# Nanobody Design Against a Phosphopantetheine Adenylyltransferase

The site considered here, on phosphopantetheine adenylyltransferase from Actinomycetaceae, poses a problem of mixed chemistry. Its helices expose aromatic and aliphatic side chains among amides and acids, and its loops are largely polar. A binder must cover the nonpolar patches without stranding the polar groups beside them. All structures and binding outcomes below are calculated, not measured.

Target sequence: MTCALIAGSFDPITLGHLDLVMRASRFSEDIVVAVGMNSAKNYRFTHDQRLHMVQAVLAHFPKVRVMRMDTTLLECALEVGADVVVKGVRTGADLDWELVQATVNRDFGDIETLLMPTRPELAIVSSSLVRELLTQGMDISRYVPAAIIPLMTDNEASEKRPTLK

Starting nanobody: QVQLQESGGGLVQAGGSLRLSCAASGNTYILYVLGWYRQAPGKEREFVAAISRDGKTLYADSVKGRFTISRDNAKNTVYLQMNSLKPEDTAVYYCASIEYPYWGQGTQVTVSS

Predicted starting complex, target first:
């Protein structure tokens, strides 16, 4: 039985992430989705918010475990007993970066990396796009799982009511 | 917050040596694999070397035998000893967390012929 690790910031989780998890479930019976904390990044949503959104989308899938990742990717993979790290790939430009990480995973942790080509219809879907649309007050419903929409507007308006519709 | 600060760059003649330092601060336990990338003018950023917390190393073929990466975990500092420098080593050198592609500001290395 293969244990697959899918790690990311999920700021926020998108339909692209959901598709990746669902496709991984076709070959793995144990999928760990790890929500990362990288203090060097500027996140739109707090770690607890991102974890909650991922849980709202994925926690009811029987093959999926959602967890907080407070460690590095490699340390997390070793701790959960992952056999493979699964990543989505959009372009050849991203591949050079991913090959270095895959080599590090194998040489330093004996962890394999599987790269999954993104479906063409989801190629534009990214957390960066969603964050940009939110900044501009634009509709994001085409890019994210419906379950997280109420969670985003509630958190965005912590002291004030959201203007998003 | 993690900060990566490079130092030690400069101008050196071909055949010479430089030692780069990268001081890491903040949440340092997430810094399991640290390393160096470089970017020459008009070229894409390329991998140079990496080192894990427990001392495993990986080098790009272009620098093997000339560069040595080392790490002082107590100081959260990574070093790149660059020997037998060539003009093609001229670049901005960036310290990076390899597992999370975060970059420092970079330090210029210029190797004159």
């Amino acid at each position: 039985m293969t244990c697959a690790l899918i790690a990311g910031s999920f700021d926020p989780i998108t339909l692209g992430h959901l598709d990746l998890v669902m496709r991984a479930s076709r070959f793995s019976e144990d999928i760990v989705v790890a929500v990362g904390m990288n203090s060097a990044k500027n996140y739109r949503f707090t770690h607890d918010q991102r974890l909650h959104m991922v849980q709202a989308v994925l926690a009811h899938f029987p093959k999926v475990r959602v967890m907080r990742m407070d460690t590095t990717l490699l340390e997390c993979a070793l701790e959960v007993g992952a056999d493979v790290v699964v990543k989505g790939v959009r372009t050849g430009a991203d591949l050079d970066w991913e090959l270095v990480q895959a080599t590090v995973n194998r040489d330093f942790g004996d962890i394999e990396t599987l790269l999954m080509p993104t479906r063409p219809e989801l190629a534009i879907v990214s957390s960066s796009l969603v964050r940009e649309l939110l900044t501009q007050g634009m509709d994001i419903s085409r890019y994210v799982p419906a379950a997280i929409i109420p969670l985003m507007t509630d958190n965005e308006a912590s002291e004030k009511r959201p203007t998003l519709k | 917050q993690v900060q990566l600060q490079e130092s030690g760059g400069g101008l050196v003649q071909a055949g010479g040596s430089l030692r780069l330092s990268c001081a890491a601060s903040g949440n340092t336990y997430i810094l399991y694999v640290l390393g160096w990338y470089r970017q020459a003018p008009g070229k894409e950023r390329e991998f140079v070397a990496a080192i894990s917390r427990d001392g495993k190393t990986l080098y790009a073929d272009s620098v093997k035998g000339r560069f040595t990466i080392s790490r002082d975990n107590a100081k959260n500092t990574v070093y790149l000893q660059m020997n037998s420098l060539k003009p093609e080593d001229t670049a901005v050198y960036y310290c990076a967390s390899i597992e999370y592609p975060y970059w420092g500001q970079g330090t210029q290395v210029t190797v004159s012929s």

Numbering is sequential along each chain and follows no antibody scheme. Each trial mutates the template, the best design so far.

## Trial 1

Y32R with Y100E is predicted to bind better, and both mutations enter the template. In CDR1, Arg32 keeps the tyrosine's packing on target Thr72 and Leu74 and adds a salt bridge to Glu75. In CDR3, Glu100 trades contacts with target Met69, Thr71 and Thr72 for a salt bridge to Lys41. Either charge pair could offset the hydrogen bonds that binder Glu99 loses.

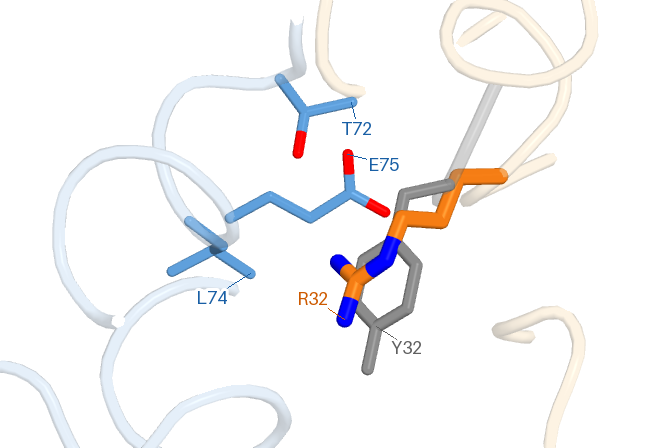
Y32R beside target Thr72, Leu74 and Glu75, with the old side chain gray, the new one orange and the target blue. These views use one predicted model apiece and draw its polar contacts as dashes; the discussion ignores those that don't recur across predictions.

## Trial 2

Y29M, E99R and P101R together give a large predicted loss. In the template, Tyr29 hydrogen-bonds to target Asn38, Glu99 rests on Thr72, and Pro101 lies against Trp97. The variant cannot be placed reliably, so no single cause can be identified.

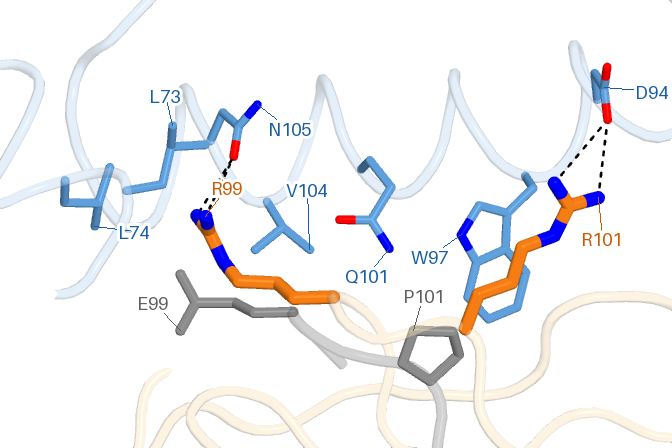
E99R and P101R near target Asp94, Trp97, Gln101 and Asn105.

## Trial 3

The combination of Y29R, L58E and I98L is far less likely to bind, by the model, and its pose is uncertain. Binder Tyr29 and Ile98 originally hydrogen-bond to target Asn38 and Gln101, respectively. Leu58, in CDR2, covers target Thr103 and Phe108, where a carboxylate may be costly to bury.

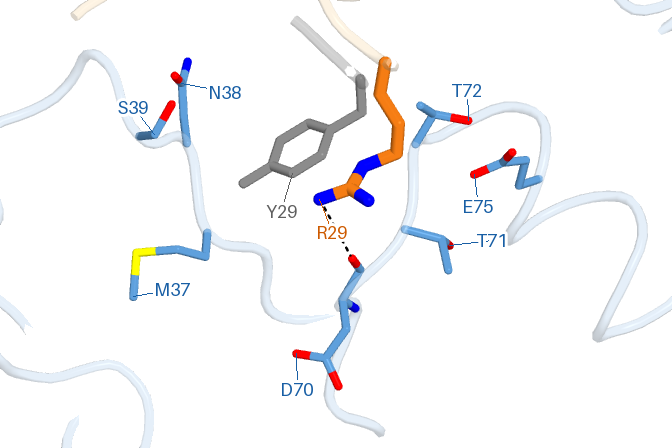
Y29R near target Asn38, Thr71 and Thr72.

## Trial 4

R32Y with L58I underperforms in silico. Ile58 extends the leucine's packing to target Val104 and Asp107. Tyr32, however, forfeits the salt bridge to target Glu75, and binder Glu100 parts from Lys41. The broader packing apparently does not repay these losses.

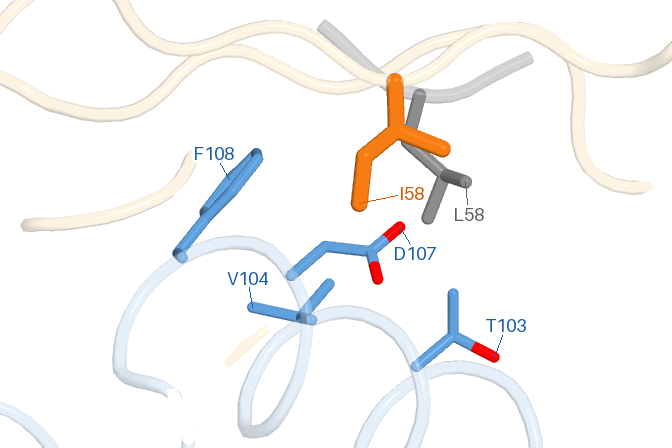
L58I against target Thr103, Val104, Asp107 and Phe108.

## Trial 5

R32Y, S52N and L58I are jointly predicted to bind worse. Asn52 meets target Phe108 just as serine does, and binder Lys56 gains a hydrogen bond to the backbone of Asp107. Tyr32 retains only target Thr72, so weaker contact from CDR1 is again a possible cause, although Ile58 is also common to both trials.

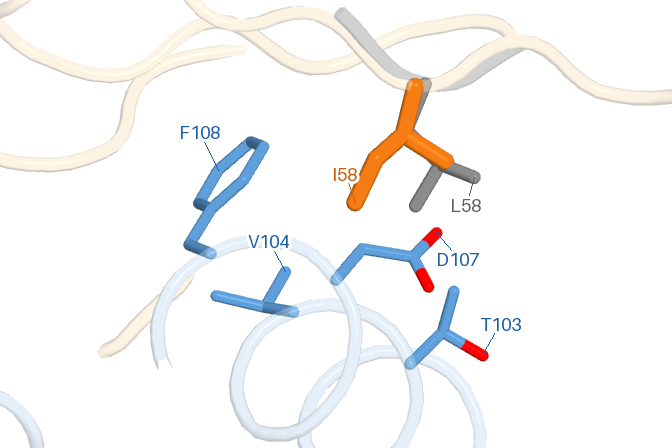
L58I beside target Thr103, Val104 and Phe108.

## Trial 6

Pairing N27S with E100Y produces a predicted loss. Ser27 gives up the asparagine's hydrogen bond to target Asn38, and Tyr100 exchanges the Lys41 salt bridge for glancing contacts. This polar loop seems to reward hydrogen-bonding or charged partners over aromatic bulk.

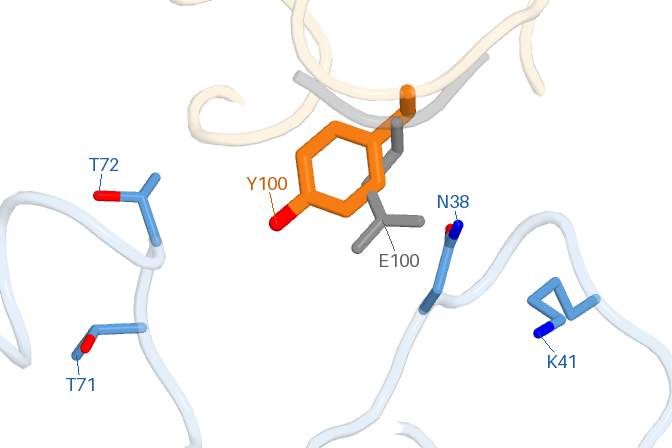
E100Y near target Asn38, Lys41, Thr71 and Thr72.

## Trial 7

With R32F, S52E and L58G, the nanobody is predicted to bind far worse and has no dependable pose. Phenylalanine cannot replace the arginine's charge pairing with target Glu75. Glycine removes the side chain covering target Thr103 and Phe108, and Glu52 may crowd that ring.

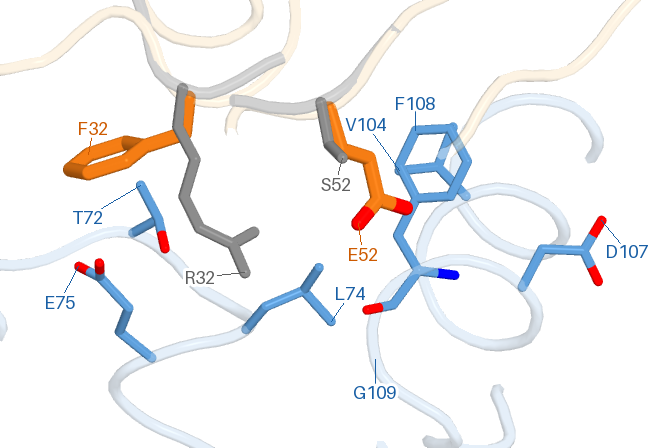
R32F and S52E overlaid on the template's pose, near target Glu75 and Phe108.

## Trial 8

R32N, S52W and K56S underperform by a wide margin in silico, leaving the binding mode unresolved. Besides removing the charge facing target Glu75, they alter CDR2 around target Phe108. Tryptophan may not fit the serine's space, and Ser56 is probably too short to reach the backbone as lysine does.

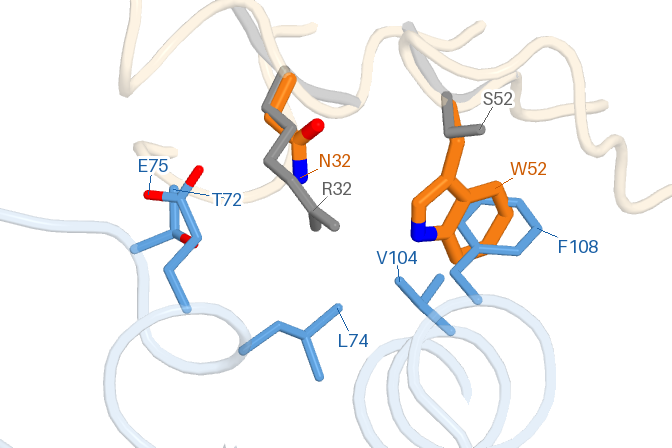
S52W and R32N superposed on the template's pose, near target Phe108 and Glu75.

## Trial 9

A large predicted loss follows Y29H with E100Y. The template's Tyr29 contacts target Asn38, Thr71 and Thr72, while Glu100 pairs with Lys41. No trustworthy structure emerges, but a second setback involving Tyr100 is consistent with a preference for glutamate.

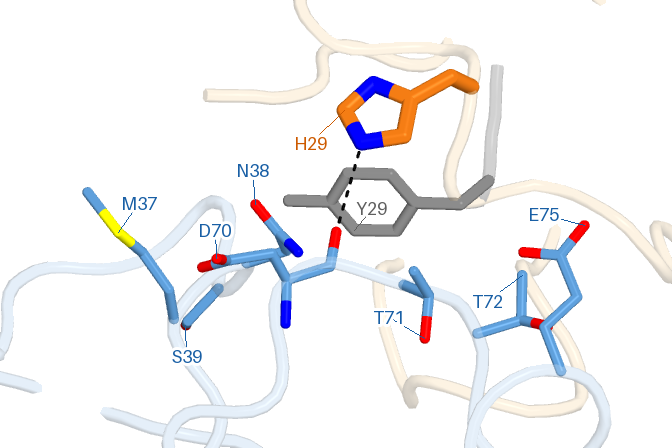
Y29H near target Asn38, Thr71 and Thr72.

## Trial 10

S52I, K56V and Y102E make binding much less likely, by the model, and yield no convincing complex. Binder Tyr102 only grazes the target, whereas Ser52 and Lys56 both engage Phe108. Valine cannot donate a side-chain hydrogen bond as lysine does, which may contribute.

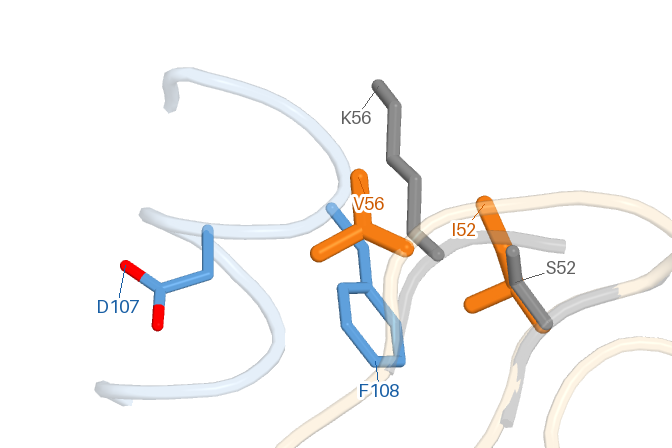
K56V and S52I laid over the template's pose, beside target Asp107 and Phe108.

## Trial 11

The variant with Y29M, D54E and P101R outperforms the template in silico and replaces it. Arg101 keeps the proline's contact with target Trp97 and adds a salt bridge to Asp94, the likeliest source of the gain. Met29 loses the tyrosine's hydrogen bond and packing, and binder position 54 has no stable contact before or after.

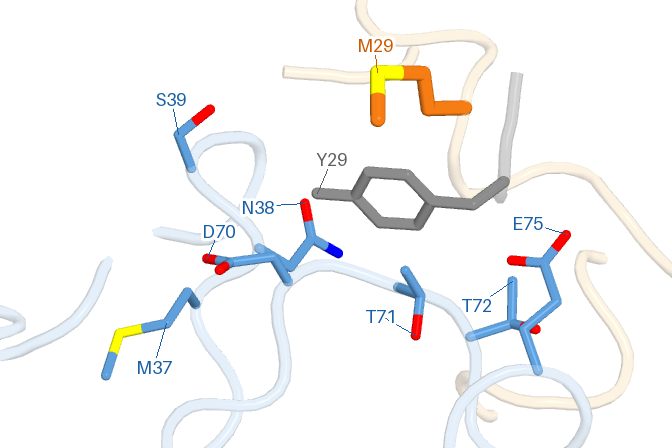
Y29M near target Asp70, Thr72 and Glu75.

## Trial 12

I30S with R101G is less likely to bind, by the model. Ser30 loosens the isoleucine's packing on target Asn38, while Gly101 loses the Asp94 salt bridge and scarcely meets Trp97. Both mutations shrink side chains, and either could explain the decline.

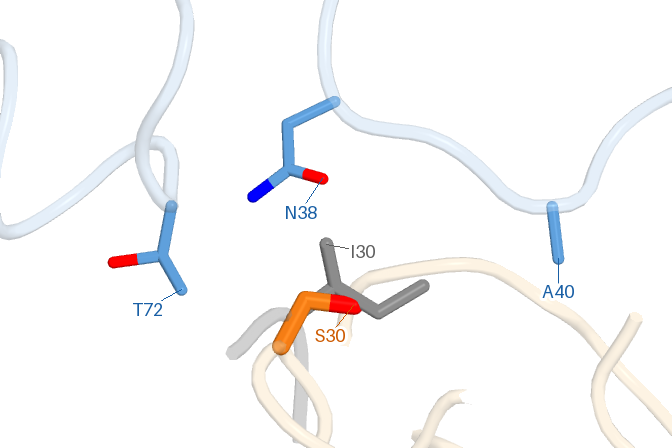
I30S near target Asn38, Ala40 and Thr72.

## Trial 13

R32A, S52D and E99R bring a predicted gain and form the new template. Ala32 surrenders the salt bridge to target Glu75, and Asp52 stays against Phe108. Where Glu99 contacts target Thr72, Leu73 and Leu74, Arg99 instead hydrogen-bonds to Gln101 and Asn105 and packs on Val104. Binder Asn27 also gains hydrogen bonds to target Asn38 and Ser39.

The Glu75 bridge is thus dispensable here. Because Arg99 accompanies a large predicted loss in trial 2, it may need the space or reduced positive charge that Ala32 provides, although other positions differ too.

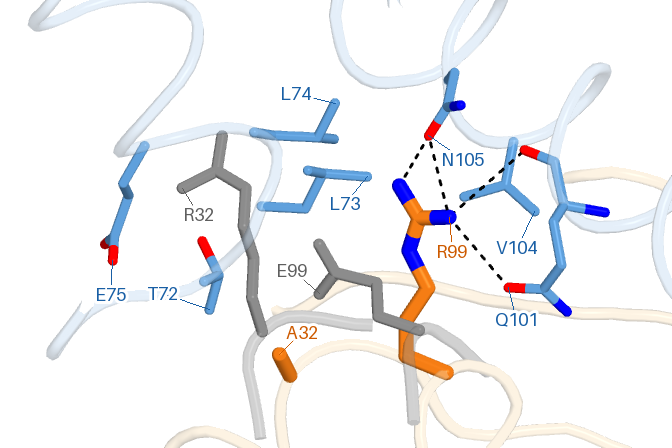
E99R and R32A near target Glu75, Gln101, Val104 and Asn105.

## Trial 14

R99Y with R101E is predicted to bind much worse. Tyr99 packs widely and keeps a hydrogen bond to target Asn105, but loses those to Gln101. Glu101 abandons target Asp94 and Trp97, plausibly because the two carboxylates repel.

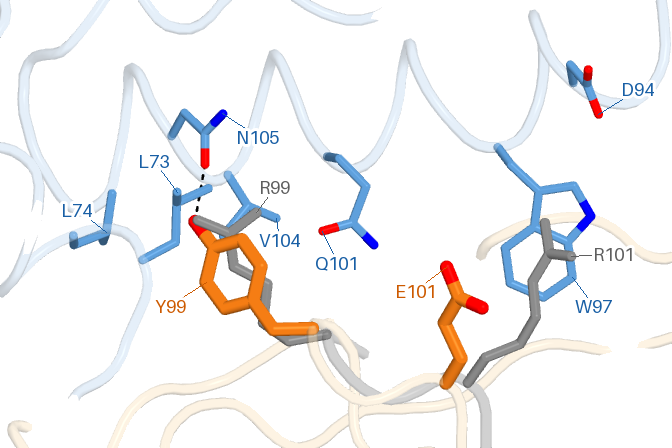
R99Y and R101E near target Asp94, Trp97, Gln101 and Asn105.

## Trial 15

A50P, I98K and Y102L lead to a large predicted loss, with no credible pose. In the template, Ala50 brushes target Phe108, the Ile98 backbone bonds to Gln101, and Tyr102 bonds to the Ala40 backbone. Leucine lacks the tyrosine's hydroxyl and proline may distort the binder's strand, but these remain conjectures.

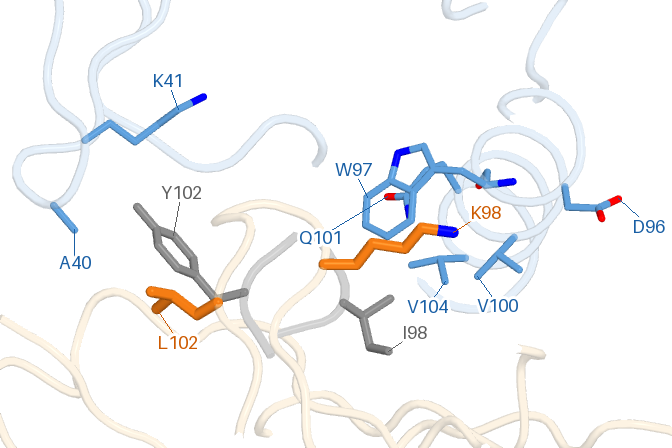
I98K and Y102L set on the template's pose, near target Ala40, Trp97 and Gln101.

## The resulting design

The best design is that of trial 13, carrying Y29M, Y32A, S52D, D54E, E99R, Y100E and P101R. It is predicted to bind far better than the start, with a confidently modelled interface.

Final sequence: QVQLQESGGGLVQAGGSLRLSCAASGNTMILAVLGWYRQAPGKEREFVAAIDREGKTLYADSVKGRFTISRDNAKNTVYLQMNSLKPEDTAVYYCASIRERYWGQGTQVTVSS

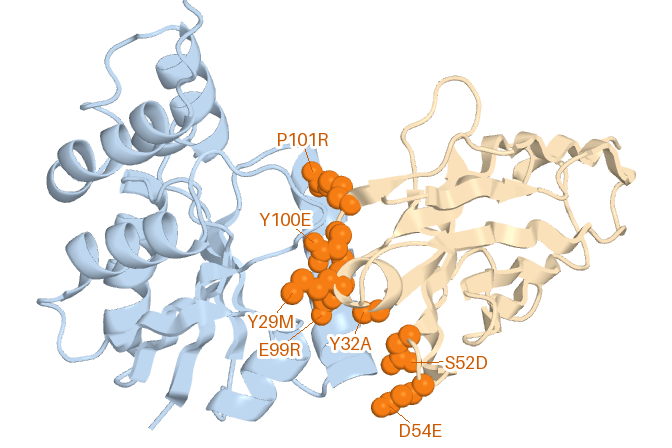
The final complex, with the target pale blue, the binder pale orange and the mutated side chains as orange spheres.

## What the target asks of a binder

On the helices, the predictions favor long side chains with polar tips in CDR3: Arg101 for target Asp94 and Trp97, and Arg99, alongside a small residue at 32, for Gln101, Val104 and Asn105. They also favor keeping target Phe108 covered by binder Val33, Lys56, Leu58 and a compact residue at 52. Framework Phe47 and Trp103 supply aromatic packing on target Val100 and Trp97.

The target loop from Met37 to Lys41 suits hydrogen-bonding partners, namely binder Asn27, Tyr102 and Glu100, the last now bonded to Asn38. Binder Met29 and Ile30 add packing there.

Every mutation is tested in combination, so individual preferences are inferred. With that caveat, the predictions argue against an acid or glycine at binder position 101, tyrosine at 100, bulk at 52, and loss of Lys56 or Leu58.